The target was a HEAT repeat domain-containing protein from Carnobacterium maltaromaticum.

Target sequence: MYNELDNYLSSEFSVDYWSDEGINIAVTTVENFSEDDWKLLVINASEKSPDWQVKLANVLGDFTTENSVSILISLLGSSNDEVIEAAIDSIRGMTHLDVFKNTEVRKLISVKMDQLKDKNSLLTNLIINDLKEKLVDREK

Starting minibinder sequence: MKKSKAELKKLAKKLKEALLEYGGEGKESKVKEFKKYARELAKAVDNSRVSVFLYIRQLERAFKEKGIDSSEEIAEELIEAALQ

Predicted starting complex, target first:
Amino acid sequence: MYNELDNYLSSEFSVDYWSDEGINIAVTTVENFSEDDWKLLVINASEKSPDWQVKLANVLGDFTTENSVSILISLLGSSNDEVIEAAIDSIRGMTHLDVFKNTEVRKLISVKMDQLKDKNSLLTNLIINDLKEKLVDREK
Amino acid sequence: MKKSKAELKKLAKKLKEALLEYGGEGKESKVKEFKKYARELAKAVDNSRVSVFLYIRQLERAFKEKGIDSSEEIAEELIEAALQ
């Protein structure tokens, strides 16, 4: 149910709880989504807080569907680098989807990867390099 | 709260040993154990709650989906960053 997910992601969680248990509860909730639930998620996700959006991006990495990837791509429009990074991390598991044949989608991802380079973190570089390789392989 | 370099080296050793011991046996309780070590190393690199989750997820995915060799490469990079 969309409202159940929204209320859950609005909670404050430690990274320990979220990584060990909390994300799995959210995944189970999304596994039970109807088409109306997905529509509500698509409509509302971009207006939520950055912390809510990061947790959503984490969850959507387990759903390789058109609805999931469209939300992840919309989150790339965020002004918050943590949201962008979380979305890119989840997208790297989905590069086989037809949406990534679209040149405009690939350009958007490239622009956002460049924006993240200023973070200069090990993790950011791992995520960026992995996605770059997968998108290059897709073009071949 | 900030761990010493000696403590970080201990955690790095425990992470590497856990990956070698558990990668071939696949017990879920062992996955939870190495995530604990990785979480503490990740906090030393970047103490953002979001960034720490992404490090843990990167290692868990590499361990479960890409095999032990890939997880060892990611773990070595994390350890180097934490000890710099």
């Amino acid at each position: 149910m969309y409202n159940e997910l929204d209320n859950y992601l609005s909670s404050e969680f430690s990274v320990d709880y979220w990584s060990d248990e909390g994300i799995n509860i959210a995944v189970t909730t999304v596994e039970n989504f109807s088409e109306d639930d997905w529509k509500l998620l698509v409509i509302n996700a971009s207006e939520k807080s950055p912390d809510w959006q990061v947790k959503l991006a984490n969850v959507l990495g387990d759903f390789t569907t058109e609805n999931s990837v469209s939300i992840l791509i919309s989150l790339l429009g965020s002004s918050n680098d943590e949201v962008i990074e979380a979305a890119i991390d989840s997208i790297r598991g989905m590069t086989h989807l037809d949406v990534f044949k679209n040149t405009e989608v690939r350009k958007l991802i490239s622009v956002k990867m460049d924006q993240l380079k200023d973070k200069n973190s090990l993790l950011t570089n791992l995520i960026i390099n992995d996605l770059k390789e997968k998108l290059v392989d897709r073009e071949k | 709260m900030k761990k010493s370099k000696a403590e970080l080296k201990k955690l790095a050793k425990k992470l590497k040993e856990a990956l070698l011991e558990y990668g071939g046996e696949g017990k879920e309780s062992k996955v939870k154990e190495f995530k604990k070590y990785a979480r503490e190393l990740a906090k030393a690199v970047d103490n953002s709650r979001v960034s720490v989750f992404l490090y843990i997820r990167q290692l868990e995915r590499a361990f479960k989906e890409k095999g032990i060799d890939s997880s060892e490469e990611i773990a070595e990079e994390l350890i180097e960053a934490a000890l710099q």

Nothing was tested at the bench, so all structures and effects on binding here are computed predictions.

Round 1 introduced R39K, R57W and E77K, which together were predicted to impair binding. In the starting binder, R39 on helix 2 formed salt bridges with target D16 and D20, R57 on helix 3 hydrogen-bonded to the backbone of target N58, and E77 on helix 4 rested against target L122. The variant could not be placed reliably on the target, leaving the new contacts and the responsible mutation unknown. The starting design remained the incumbent.

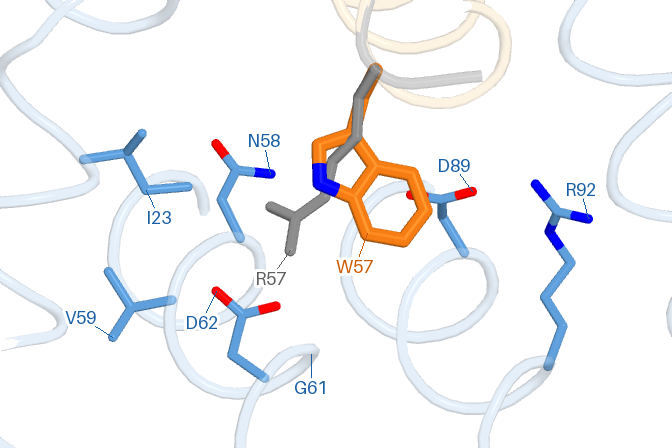
Binder R57W overlaid on the earlier pose near target I23, N58 and D62, with the old side chain gray, the new one orange and target residues blue. Here and below, any dashes link polar atoms that lie close in one sampled model; only those that persist from model to model count as bonds in the text.

Round 2 combined S51L, Q58R and F63V for a large predicted gain. Binder S51 had only grazed target K119 and L123, whereas leucine settled against L123, plausibly burying more nonpolar surface. Binder Q58 had hydrogen-bonded to target R92; arginine lay against that residue despite their shared positive charge and formed a salt bridge with target D130. Binder position 63 made no lasting contact before or after.

The binder also shifted, bringing its K32 to target E21 and its V45 to target L122 and L123. No single mutation could be credited, and all three were carried forward in the new incumbent.

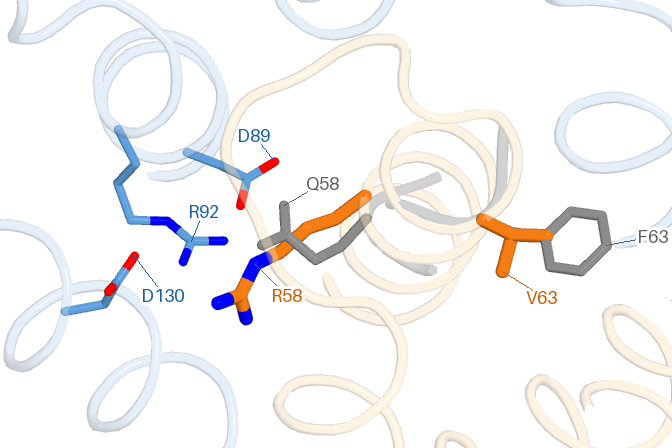
Binder Q58R and F63V with target D89, R92 and D130, the old binder overlaid on the new pose.

With L54I, R58M and I68V in round 3, predicted binding was much weaker. Binder position 54 kept target D89 but exchanged N58 and A86 for E85 and I127. Methionine at 58 lay against target R92, L126 and I127 but had no charge to pair with D130, and the shorter valine at 68 lost target K134. Either lost contact could have mattered, and the set was discarded.

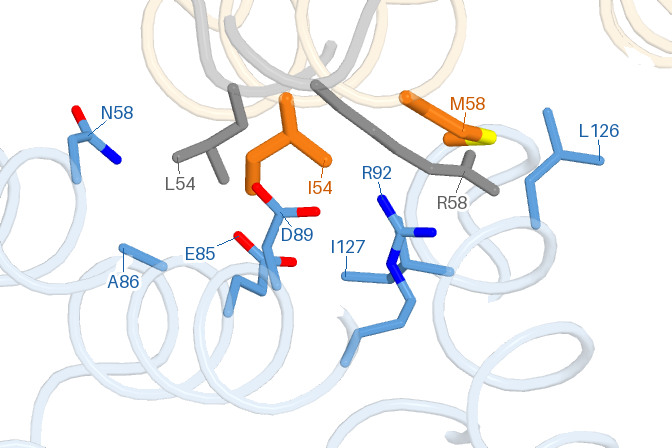
Binder L54I and R58M among target E85, D89, R92, L126 and I127.

Round 4 tried R49P alone, and it came out behind in the prediction. Binder R49, at the start of helix 3, had leaned on target V15 and formed a salt bridge with target D51. Proline only brushed V15. It is often tolerated in a helix's first turn, so the missing reach and charge seemed a likelier cause than a disrupted helix.

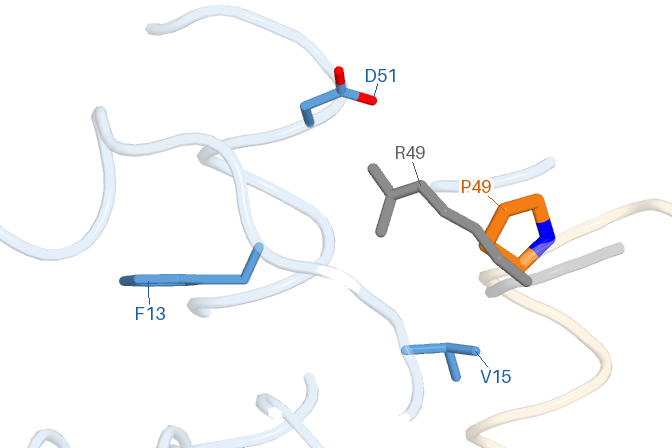
Binder R49P beside target F13, V15 and D51.

R61W, in round 5, brought a large predicted loss. Binder R61 had hydrogen-bonded to the backbone of target N58, lain over G61 and paired with D62. No trustworthy pose emerged with tryptophan. A flexible, positive side chain probably suited this patch of backbone and acid better than a rigid, neutral ring.

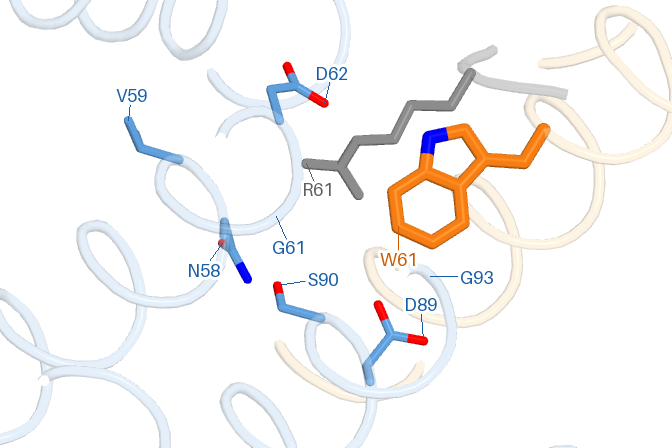
Binder R61W with target N58, G61, D62 and D89.

Round 6 brought together K35Q, R58Y and R61Y and was predicted to impair binding severely. Binder K35 had donated hydrogen bonds to the backbone of target S19 and D20, while the two arginines had paired with target D130 and D62. The variant's placement was too uncertain to read contacts from, but removing three positive charges opposite an acidic surface was a plausible cause.

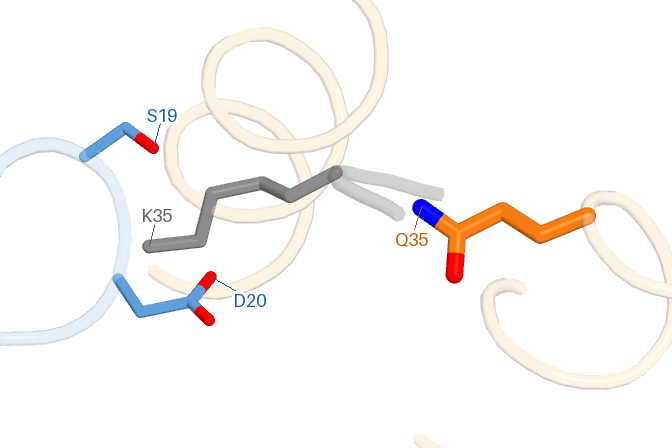
Binder K35Q near target S19 and D20, the variant overlaid on the earlier pose.

In round 7, R58T, I68V and E72L came out far behind in the prediction. Threonine at binder position 58 hydrogen-bonded to target R92 but offered no salt bridge to D130. Valine at 68 again lost target K134, and binder position 72 had no stable contact in either form. The pose moved, and the contacts that binder K32 and V45 had gained in round 2 disappeared. As in round 3, suspicion fell on positions 58 and 68 without separating them.

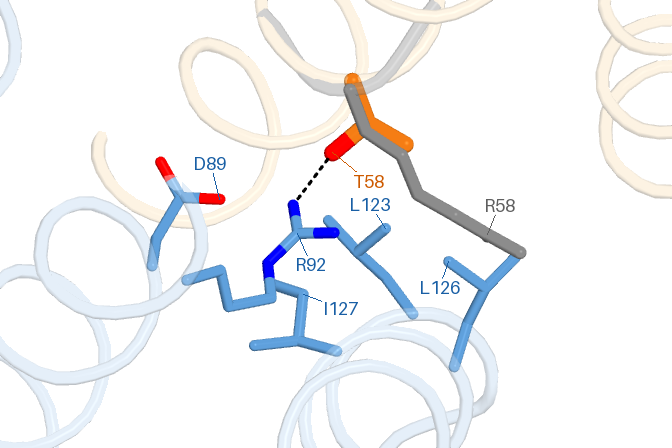
Binder R58T near target D89, R92 and L126, the old binder overlaid on the new pose.

Round 8 tested V50S, R58Y and D69Y, and predicted binding was much weaker. Serine at binder position 50 kept target E82 but lost the nonpolar contact with target V54. Tyrosine at 58 lay against target R92 and L126 without the bridge to D130. Replacing binder D69 removed a possible repulsion from target D130, but also a salt bridge with target K134. Each mutation gave something up, so the blame could not be assigned.

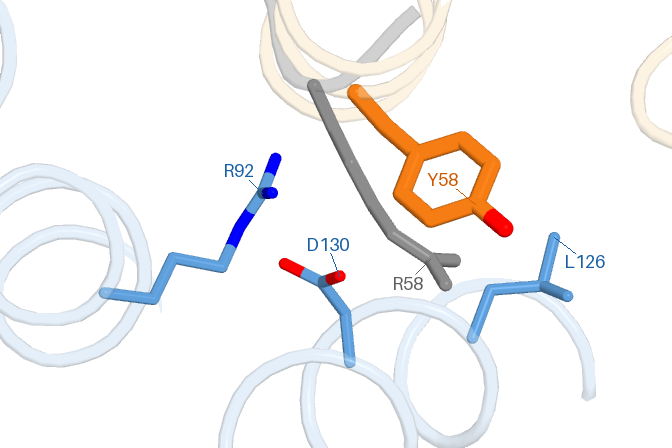
Binder R58Y with target R92, L126 and D130, the old binder overlaid on the new pose.

The lone mutation of round 9, V50T, produced a large predicted loss. Binder V50 had nestled against target V54 and E82, and the variant yielded no dependable pose. Threonine has nearly the shape of valine, with a hydroxyl in place of a methyl group. This suggested that polarity was costly here, a reading that also fitted the serine of round 8.

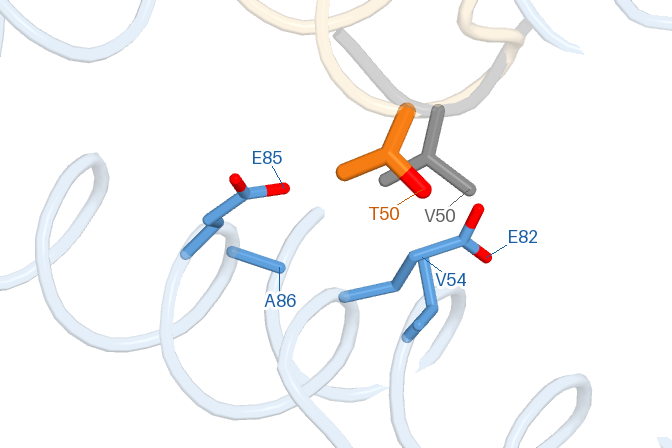
Binder V50T among target V54, E82, E85 and A86.

Round 10 took L54I by itself, and it was predicted to improve binding. Leucine had touched target N58, A86 and D89; isoleucine touched E85, D89 and I127. Branching closer to the backbone may have let the same nonpolar bulk fit better, now against a hydrophobic partner in I127. Nearby, binder R49 gained a salt bridge with target E82, and binder V50 traded target V54 for A86.

L54I was kept in the new incumbent. Its result implied that the loss in round 3 had depended on its companions, R58M, I68V or both.

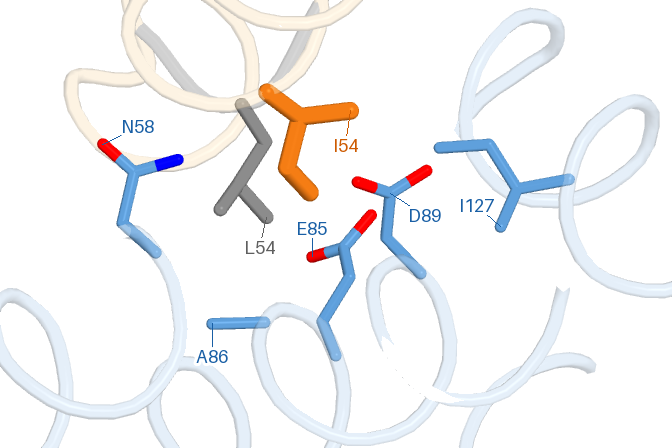
Binder L54I with target N58, E85, A86, D89 and I127.

Round 11 repeated R61W on this incumbent, and the variant fell far behind in the prediction. This time a pose was available, in which tryptophan made no persistent contact with the target. Arginine's links to target N58, G61 and D62 went unreplaced, supporting the interpretation of round 5.

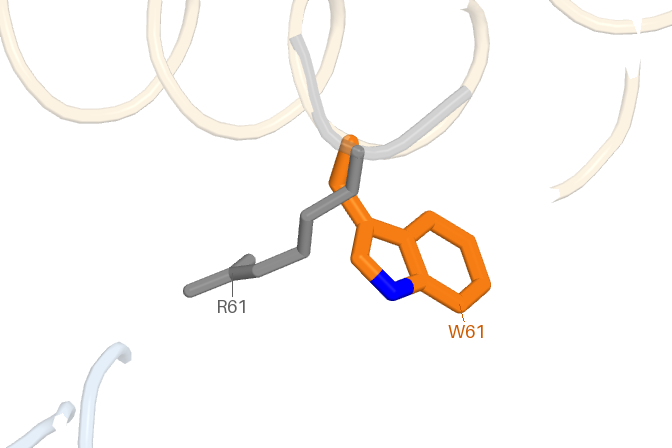
Binder R61W, the old binder overlaid on the new pose, with no target residue near enough to draw.

F53R, in round 12, was predicted to impair binding greatly. The ring of binder F53 had sat against target V15, W18 and V54, while its backbone hydrogen-bonded to target N58. Arginine retained V15 and W18 and added a salt bridge with target D51, but binder R49 lost its own bridges to target D51 and E82. The new charge pair apparently came at a neighbor's expense and did not compensate for taking an aromatic ring off a hydrophobic patch.

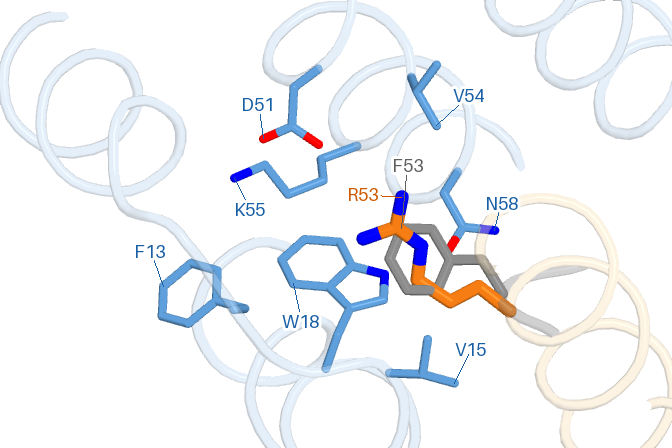
Binder F53R among target V15, W18, D51, V54 and N58.

Round 13 combined G26D, Y55F and R61W, with a large predicted loss. Binder position 26, in a loop, had no regular target partner either way. Binder Y55 had touched target L123 and I127, and phenylalanine kept only L123. Tryptophan at 61 merely skimmed target R92. Since R61W had been so costly alone, the round revealed little about the other two mutations.

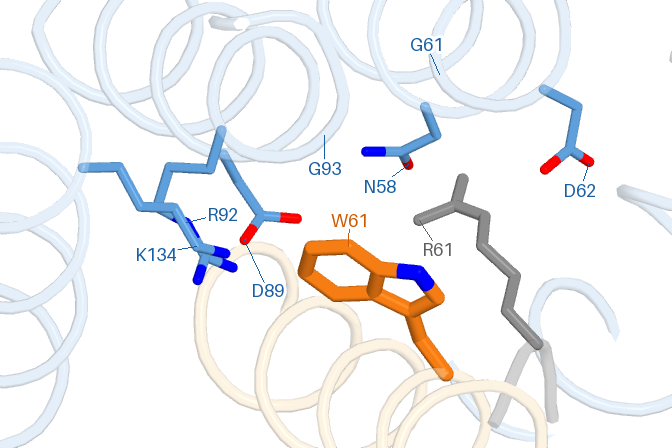
Binder R61W near target N58, G61, D62 and R92.

After V31L in round 14, predicted binding was far weaker. Neither side chain at this helix 2 position held a contact with the target, yet binder L51 lost target E85 and binder F53 lost its backbone hydrogen bond to target N58. Direct contacts did not explain the result. The larger leucine may have disturbed the packing of the binder's own helices.

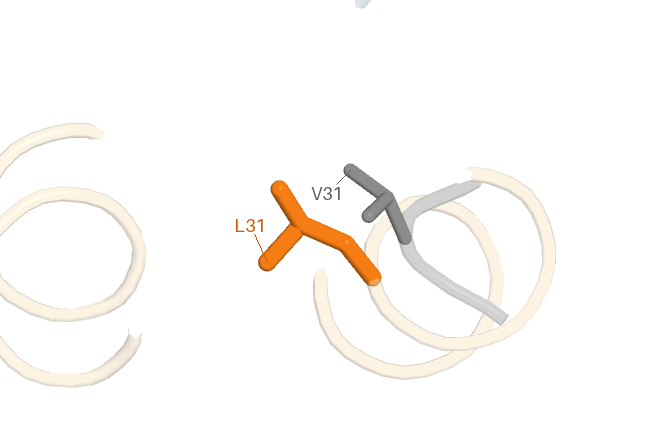
Binder V31L, with no target residue close enough to show.

Round 15 joined V50T, Y55F and R61W and came out far behind in the prediction. Threonine at binder position 50 touched target V54 and E82, where valine had touched E82 and A86. Phenylalanine at 55 kept target L123 and exchanged I127 for L126, while tryptophan at 61 again hardly reached target R92. V50T and R61W had each caused losses alone, so the effect of Y55F stayed unresolved.

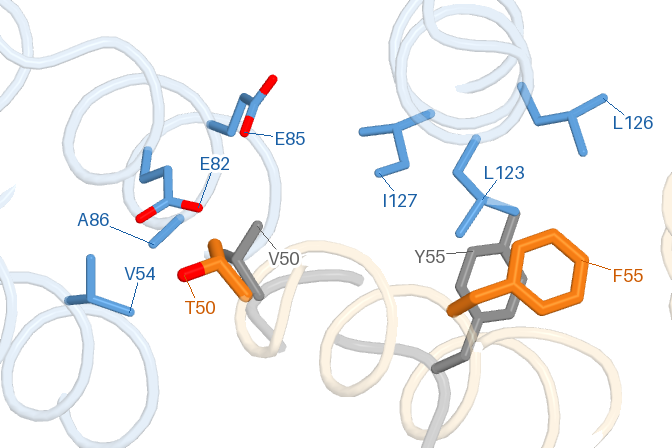
Binder V50T and Y55F with target V54, E82, A86, L123, L126 and I127.

D46E, E60N and R61L gave a large predicted loss in round 16. Binder position 46 kept its hydrogen bond to target S121, and position 60 switched its hydrogen bond from target N24 to D20. Leucine at 61 found no lasting partner. The pose shifted, and binder K32 and K35 lost their links to target S19, D20 and E21. Although not isolated, the leucine result agreed with the other neutral replacements of binder R61.

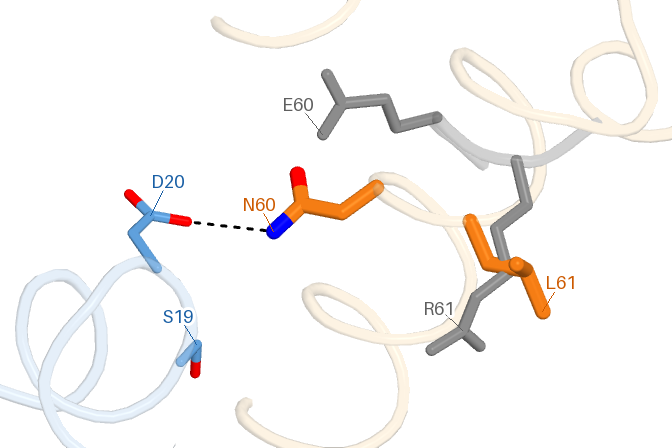
Binder R61L and E60N with target S19 and D20, the old binder overlaid on the new pose.

Round 17 made the mutation A81R, which was predicted to impair binding sharply. Binder A81, on helix 4, had fitted against target L122 and L123, whereas arginine made only glancing contact with L122. Binder V45 also lost target L123. A long, charged side chain probably could not fit where a methyl group had met the two leucines.

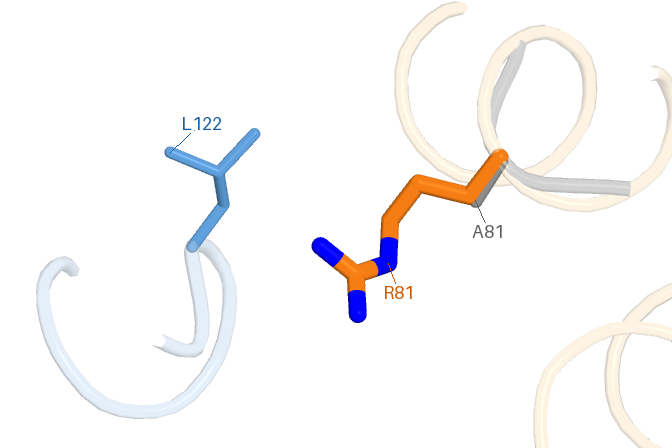
Binder A81R beside target L122, the old binder overlaid on the new pose.

In round 18, R39L, V52Q and E60D left predicted binding much weaker. Binder R39 had formed a salt bridge with target D16 and a hydrogen bond with S19; leucine lay against V15 and D16 but could make neither bond. Glutamine at 52 scarcely met target V15, on which valine had rested, and the shorter aspartate at 60 lost the hydrogen bond to target N24. Binder K43 also lost its bridge to D16. Any of these changes could have contributed.

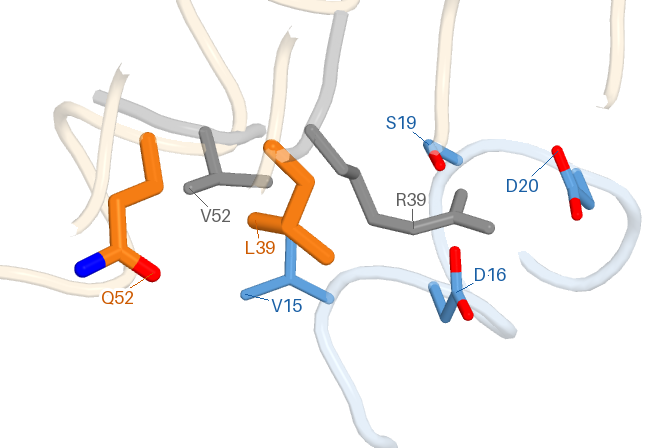
Binder R39L and V52Q with target V15, D16, S19 and D20.

The best design overall was the incumbent from round 10, carrying S51L, L54I, Q58R and F63V. Its predicted binding was far stronger than that of the starting design, and its interface was modelled with confidence.

Final sequence: MKKSKAELKKLAKKLKEALLEYGGEGKESKVKEFKKYARELAKAVDNSRVLVFIYIRRLERAVKEKGIDSSEEIAEELIEAALQ

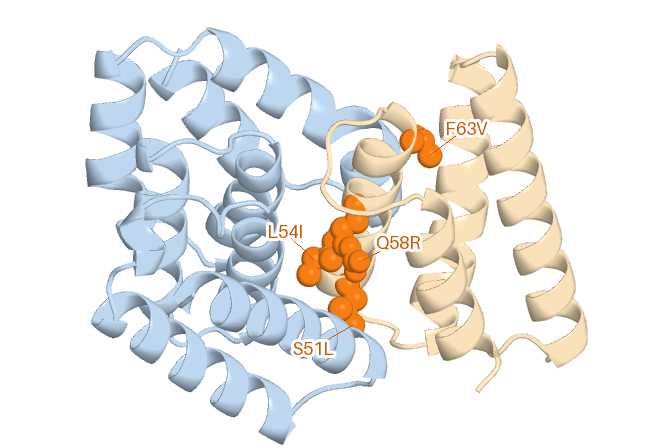
The whole final complex, with the target pale blue, the binder pale orange and the side chains that differ from the start as orange spheres.

Against this target, the predictions favored a binder whose helix 3 presented a nonpolar center. That meant valine at 50 against target E82 and A86, an aromatic ring at 53 against target V15, W18 and V54, and isoleucine at 54 reaching target I127. Binder V45, L51, Y55 and the small A81 covered the hydrophobic patch around target L123. Of the retained mutations, only L54I was shown to give a predicted gain alone.

Around that center, the predictions favored long, positive side chains facing the target's acids. The evidence was clearest for binder R61, at target D62 and the N58 backbone, and binder R49, at target D51 and E82. Binder K32, K35, R39 and K43 engaged the target's stretch from D16 to E21, though none was tested singly. Arginine also appeared preferable at binder position 58, but it was only ever changed alongside other residues, and in the final model it lay against target R92 without the D130 bridge.

The predictions disfavored neutral replacements for binder R61, proline at 49, a hydroxyl at 50, and arginine at the nonpolar positions 53 and 81. They also disfavored enlarging binder V31 to leucine, even though that position had no sustained contact with the target.